# Side-chain swaps in a nanobody against a Pedobacter sigma-70 region 2 protein

The target is an RNA polymerase sigma-70 region 2 domain-containing protein from an unclassified Pedobacter.

Target sequence: MENQSSFVLMYRTYAAPLYGVILKWVTKEDEAKQILEETFVQAWNSRDSLPIHQLKQFSQLHLIAKRLSKRYLVN

Starting nanobody, numbered sequentially: QVQLQESGGGLVQPGGSLRLSCAASGTDVEDDSLGWYRQAPGKERELVASIYVIGFKLYAESVEGRFTISRDNVKNTLYLQMNSLKPEDTAMYYCRDLDDDSWGQGTQVTVSS

Folding the sequences together gives this model.
């Protein structure tokens, strides 16, 4: 119950800045949106192992998104 | 390809200030996500501050309000301004390119009376 509320806050806080970072790697907005969505799906699926503090949380989201961006052959 | 060189460390008294620099080559600092890490003796290396390509900045709880990460695109340099230094800030400080996973060699900060 509290984990769902904490996750929603994480999404609301970080989705926009993370999307901005993804757009620097992939220039197509539909691909960037898909990477963003997949990042948060993976974060939800592994939520028990996510860090609590915002610095480490965003670092983990960034790592997931960077890994996913490779599937879109970014250069 | 990305090369990072830290400088600006030293011995300082508690309450003092230092500014660390990380000169970059092989990339433009405004185009990459960058971070400062530190490693105290006997501890694992920990992230203390990050700045992302869009200018979004984050800090570890232990340094929030005391440290400021920034960059100078003309000098192609990342900075860490460290104020109100405490003995527990004593560590080797490293800059890292978070997109390329490159590390600098580190600069020592020692806070001691």
């Amino acid at each position: 119950m509290e984990n769902q509320s904490s996750f929603v806050l994480m999404y609301r806080t970080y989705a926009a800045p993370l999307y901005g970072v993804i757009l620097k790697w992939v220039t197509k907005e539909d691909e960037a949106k898909q990477i963003l969505e997949e990042t948060f799906v993976q974060a939800w699926n592994s939520r028990d192992s996510l860090p609590i503090h915002q610095l480490k949380q965003f670092s983990q989201l960034h790592l997931i998104a960077k890994r996913l961006s490779k599937r879109y052959l970014v250069n | 390809q990305v090369q990072l060189q830290e400088s600006g460390g030293g011995l300082v008294q508690p309450g003092g200030s230092l500014r660390l620099s990380c000169a970059a080559s092989g990339t433009d600092v405004e185009d990459d996500s960058l971070g400062w890490y530190r490693q105290a003796p006997g501890k694992e290396r920990e992230l203390v501050a990050s700045i992302y390509v869009i200018g979004f900045k984050l800090y570890a709880e232990s340094v929030e309000g005391r440290f400021t990460i920034s960059r100078d695109n003309v000098k192609n340099t990342l900075y860490l301004q460290m104020n109100s230094l405490k003995p527990e800030d004593t560590a080797m400080y490293y800059c890292r390119d978070l997109d390329d996973d490159s590390w600098g060699q580190g600069t020592q900060v020692t806070v001691s009376s």

All structures and changes in binding described here are predictions, not measurements.

## Round 1: F56L

In the binder's CDR2, Phe56 rests against target Tyr14, Pro17 and Phe58. What happens with the smaller leucine?

Result: The swap is expected to help, and this design becomes the reference. Leu56 keeps only the Phe58 contact here, so the contacts do not explain the gain.

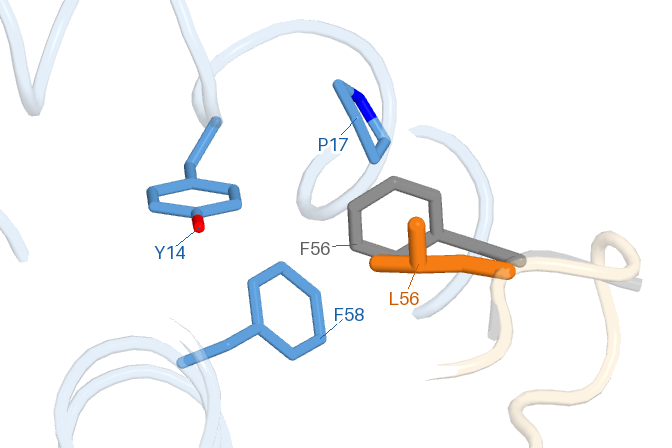
F56L beside target Tyr14, Pro17 and Phe58, with the old side chain gray, the new one orange and target residues blue. These views use one predicted model apiece and draw its polar contacts as dashes; the text follows the consensus of the predictions, so the two can differ.

## Round 2: L58S and Y59V

Binder Leu58 sits against target Gln54, Leu55 and Phe58, while binder Tyr59 grazes target His53 and Leu55. How do serine and valine compare?

Result: The pair is strongly disfavored by the calculation, which finds no reliable binding position. Losing leucine's nonpolar bulk is a plausible cause, but neither swap is tested alone.

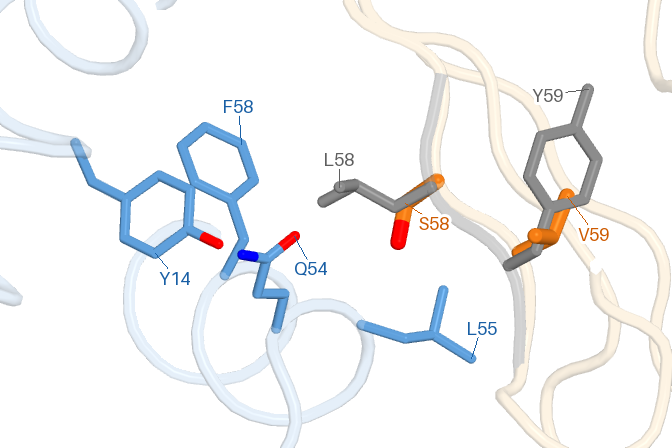
L58S and Y59V overlaid on the reference pose, near target Tyr14, Gln54, Leu55 and Phe58.

## Round 3: D99Q

In CDR3, Asp99 touches target Trp25 and hydrogen-bonds to target His62. What does a longer, neutral glutamine do?

Result: The modelled interface deteriorates, so the reference stands. Gln99 hydrogen-bonds to Trp25 instead, binder Ser33 bonds to His62, and binder Glu61 leaves target His53. Aspartate's own bond to His62 may be worth more than these replacements.

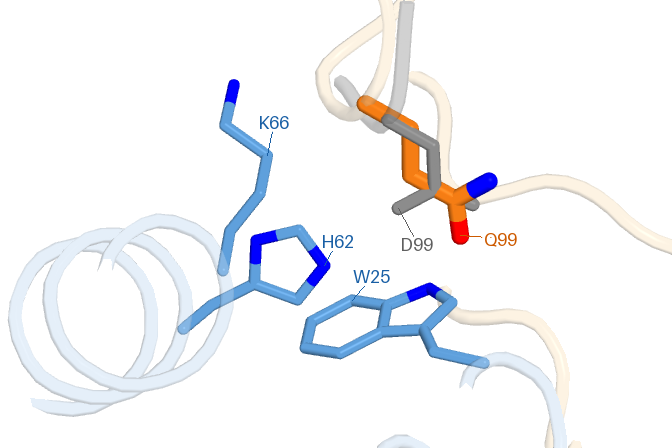
D99Q with target Trp25, His62 and Lys66.

## Round 4: L56T and D101N

Binder Leu56 contacts target Phe58, and binder Asp101 forms a salt bridge with target Lys66. What if they become threonine and asparagine?

Result: This variant comes out far behind in the prediction, with no dependable placement. Threonine offers less nonpolar surface and asparagine lacks the charge; either or both could be responsible.

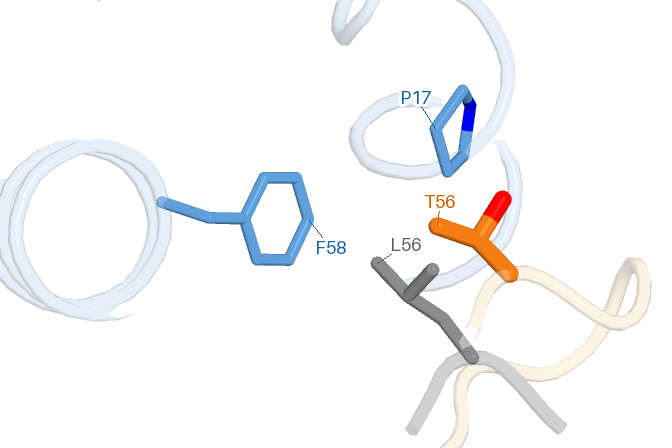
L56T beside target Pro17 and Phe58.

## Round 5: Y52Q and D99Y

In CDR2, Tyr52 lies against target Phe58 and His62, while binder Asp99 meets target Trp25 and His62. How does the design fare with glutamine at 52 and tyrosine at 99?

Result: Together the swaps are expected to hurt badly, and the binding position becomes uncertain. Both an aromatic ring at 52 and a carboxylate at 99 are removed, so the blame cannot be divided.

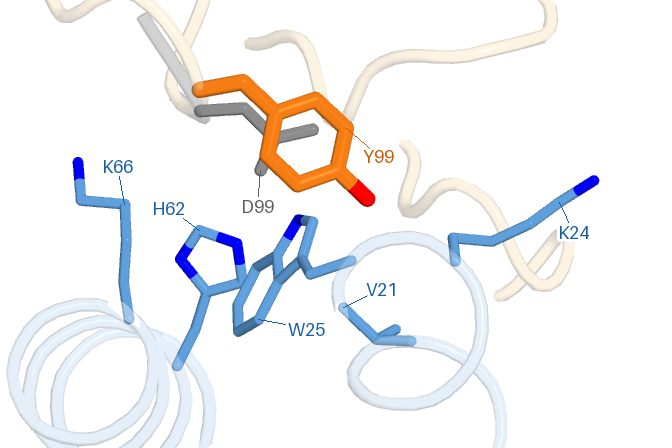
D99Y overlaid on the reference pose, among target Val21, Lys24, Trp25, His62 and Lys66.

## Round 6: D99L

Leucine resembles aspartate in shape but is nonpolar. What follows when it replaces binder Asp99 against target Trp25 and His62?

Result: The calculation disfavors it. Leu99 still touches Trp25, but its side chain cannot hydrogen-bond to His62. As with glutamine, losing that bond is the likely cost.

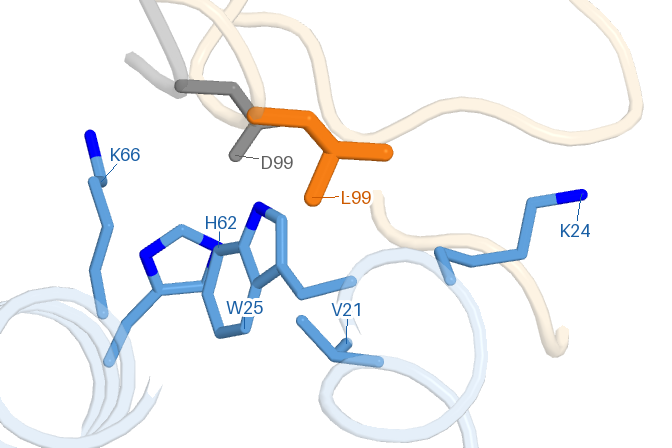
D99L among target Val21, Lys24, Trp25, His62 and Lys66.

## Round 7: S50D

Ser50 in CDR2 only brushes target Leu55. What is the effect of an aspartate here?

Result: The modelled interface deteriorates sharply, leaving no trustworthy pose. A larger, charged group may fit poorly beside the nonpolar leucine.

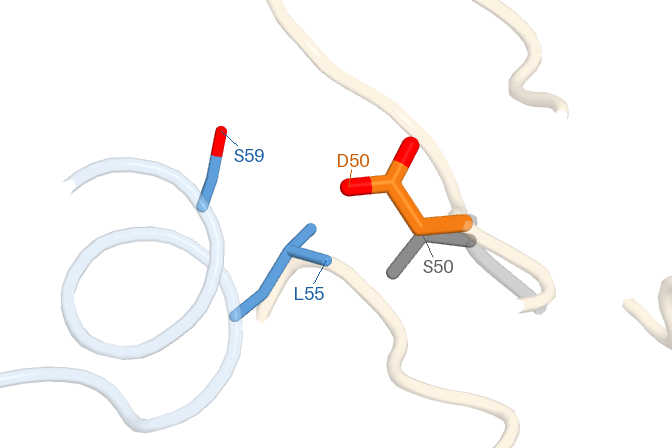
S50D near target Leu55 and Ser59.

## Round 8: Y52N and D99H

Binder Tyr52 and Asp99 share target His62, and also touch target Phe58 and Trp25, respectively. How do asparagine and histidine perform in their places?

Result: They fall far behind in the prediction, and the complex is poorly defined. Disturbing both partners of His62 may be the cause, though their effects are not separated.

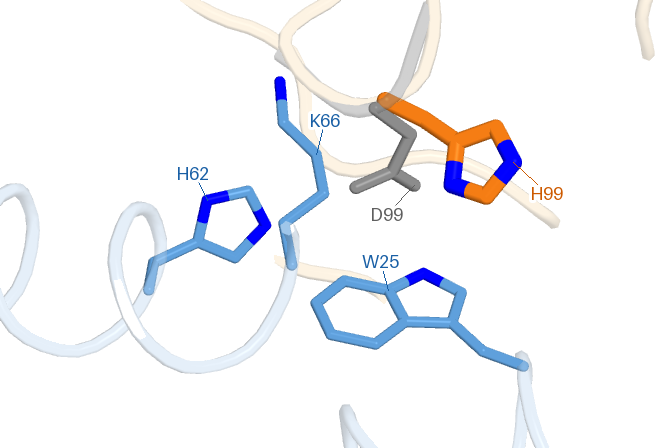
D99H overlaid on the reference pose, with target Trp25, His62 and Lys66.

## Round 9: Y52S

What if binder Tyr52 alone changes, trading its ring against target Phe58 and His62 for a small serine?

Result: This is expected to hurt greatly, and no convincing pose emerges. Serine has a hydroxyl but cannot fill the ring's space. That packing appears central, and its loss could also account for rounds 5 and 8.

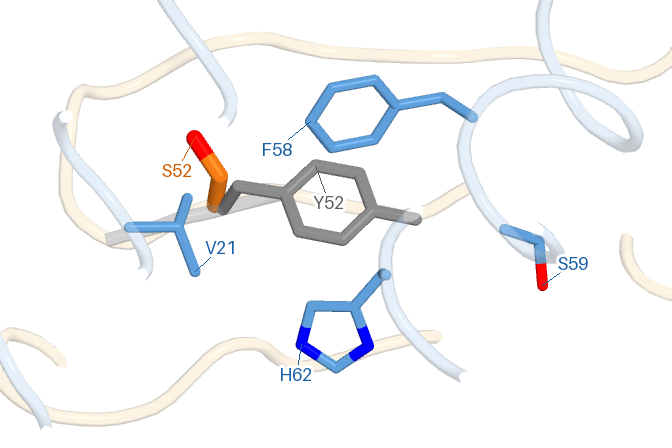
Y52S overlaid on the reference pose, facing target Val21, Phe58, Ser59 and His62.

## Round 10: I54K

The reference still carries only F56L. Its CDR2 residue Ile54 covers Pro17, Gly20 and Val21 on a target helix. What does a positively charged lysine change?

Result: The modelled interface improves, and I54K joins the reference. Lys54 has no consistent target partner, but CDR1 now engages target Lys24: binder Asp31 through packing and a backbone hydrogen bond, and binder Asp32 through a salt bridge. The benefit may be indirect, through a shift in the loops.

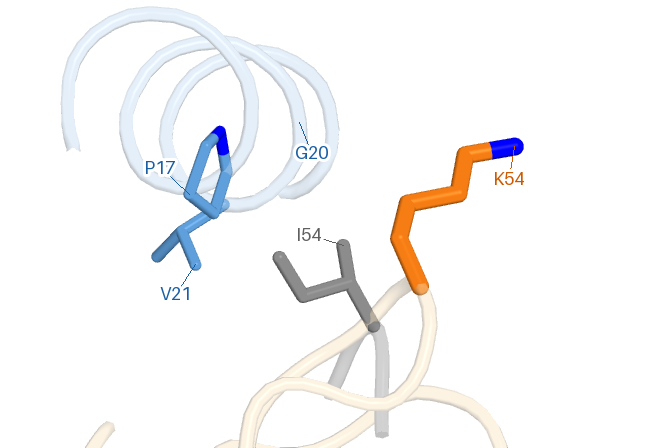
I54K beside target Pro17, Gly20 and Val21.

## Round 11: L98W

Leu98 in CDR3 makes a backbone hydrogen bond to target Lys66. How does a tryptophan fare there?

Result: It comes out behind in the prediction and is dropped. Trp98 keeps that bond and reaches target His62, but binder Asp99 loses its hold on target Trp25 and His62, and binder Asp31 loses its backbone bond to target Lys24. The bulky ring probably displaces more useful contacts.

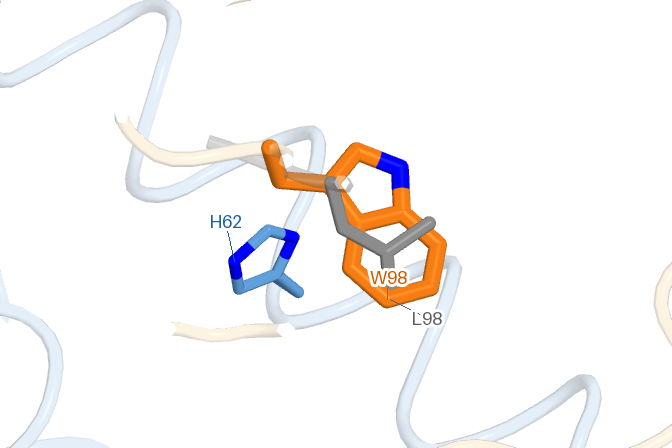
L98W next to target His62.

## Round 12: S50I

Binder Ser50 lies just within reach of target Leu55. What about a nonpolar isoleucine?

Result: The calculation heavily disfavors it and cannot place the binder reliably. Since charged and nonpolar replacements both fare badly, limited room is a likelier explanation than charge alone.

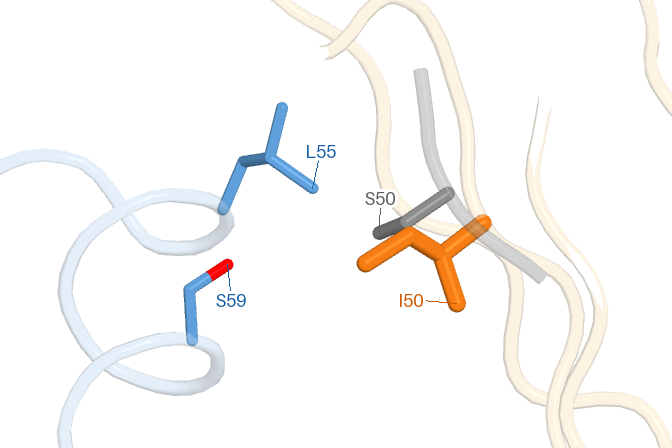
S50I near target Leu55 and Ser59.

## Round 13: Y59L

Tyr59 in CDR2 skims target His53 and Leu55. Does changing it to leucine matter?

Result: The prediction is about level, and the reference keeps tyrosine. Leu59 makes the same faint contacts, so the ring seems dispensable. This hints at L58S as the problem in round 2, although valine at 59 could behave differently.

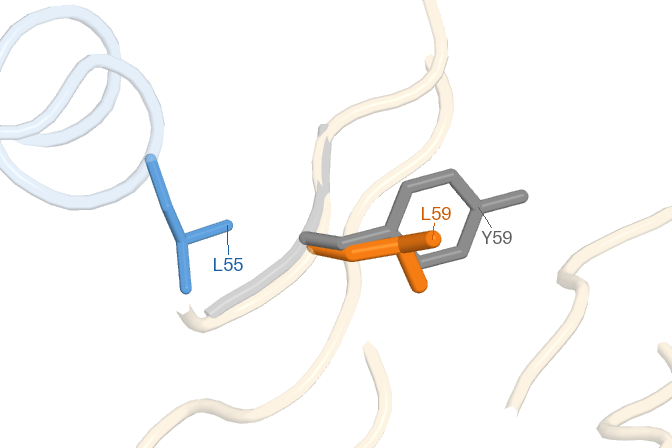
Y59L beside target Leu55.

## Round 14: D31N

Binder Asp31 leans on target Lys24 and makes a backbone hydrogen bond to it. What happens with the uncharged asparagine?

Result: Predicted binding is essentially unchanged, and Asp31 stays. Asn31 only grazes Lys24, and binder Glu61 loses contact with target His53. These contacts may contribute little, which cautions against crediting Asp31 for round 10.

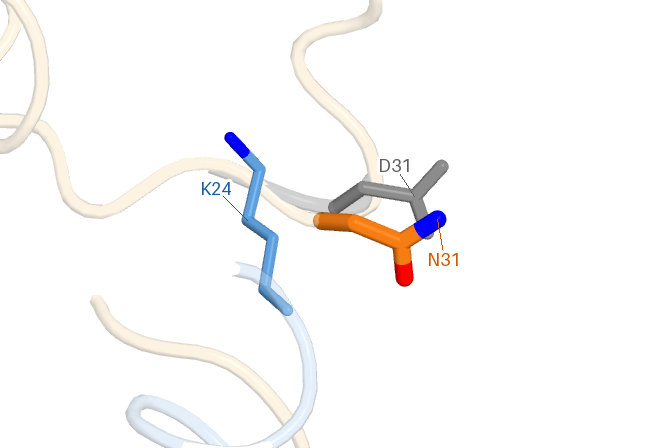
D31N next to target Lys24.

## Round 15: G55D and L56Y

Binder Gly55 has no stable target partner, while binder Leu56 touches target Tyr14, Pro17 and Phe58 in the current reference. What do aspartate and tyrosine do here?

Result: The pair comes out ahead in the prediction, and both enter the reference. Tyr56 lies against Pro17 and Phe58, and Asp55 finds no lasting contact. Binder Ser33 gains a hydrogen bond to target His62. At target Lys24, binder Asp31 trades its earlier contacts for a salt bridge, while binder Asp32 loses its own. The loops may settle differently, but neither swap can take sole credit.

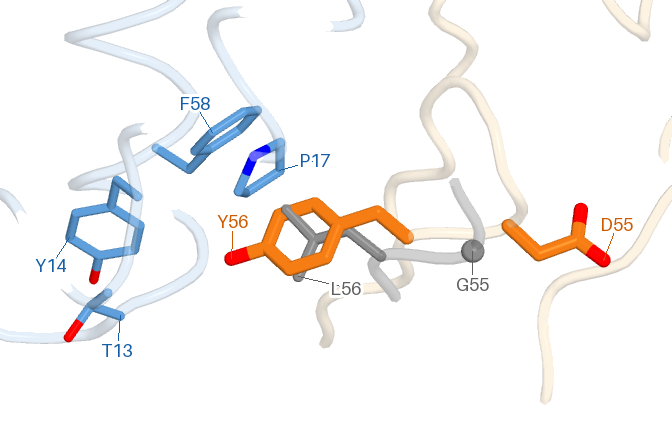
G55D and L56Y with target Thr13, Tyr14, Pro17 and Phe58.

## Round 16: Y56E

Binder Tyr56 rests on target Pro17 and Phe58. How does glutamate compare?

Result: The modelled interface deteriorates severely, with no credible pose, so Tyr56 remains. A carboxylate probably pays dearly for shedding water against this nonpolar patch.

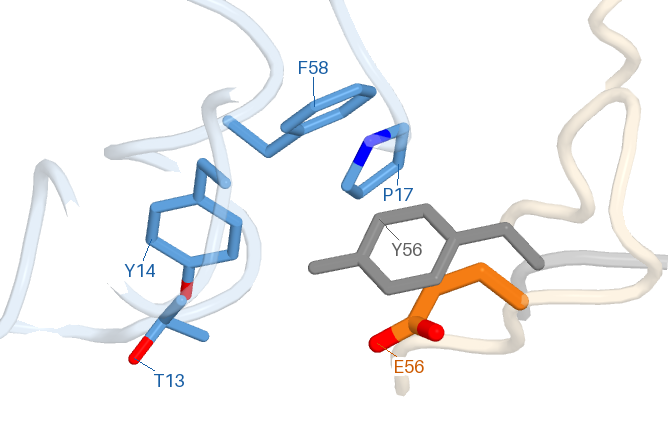
Y56E with target Thr13, Tyr14, Pro17 and Phe58.

## The final design: I54K, G55D and F56Y

The best design is the reference from round 15. It comes out far ahead of the starting nanobody in the prediction, with a confidently modelled interface.

Final sequence: QVQLQESGGGLVQPGGSLRLSCAASGTDVEDDSLGWYRQAPGKERELVASIYVKDYKLYAESVEGRFTISRDNVKNTLYLQMNSLKPEDTAMYYCRDLDDDSWGQGTQVTVSS

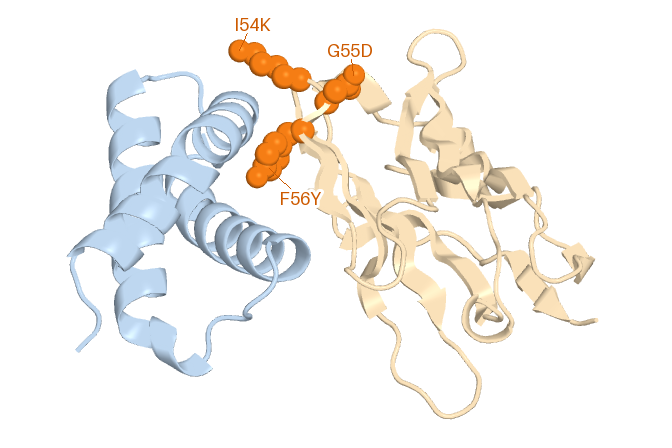
The final complex, with the target pale blue, the binder pale orange and the side chains changed by I54K, G55D and F56Y as orange spheres.

## What this target wants from a binder

The predictions favor aromatic and nonpolar CDR2 side chains around target Phe58: tyrosine at binder position 52, a sizeable uncharged residue such as leucine or tyrosine at 56, and probably leucine at 58. Binder Val53 and framework Leu47 extend this packing, though neither is varied.

Beside that core, they favor polar partners. Binder Asp99 hydrogen-bonds to target Trp25 and His62, and binder Ser33 also bonds to His62. Binder Asp101 and Asp31 pair with target Lys66 and Lys24, respectively, although Asp101 is never changed alone and Asp31 tolerates asparagine in an earlier reference. Binder position 54 does better with lysine than isoleucine, and 59 accepts leucine.

On the binder, the calculations argue against enlarging Ser50, putting small or polar replacements at 52, placing an acid at 56, using tryptophan at 98, or giving up Asp99's bond to target His62.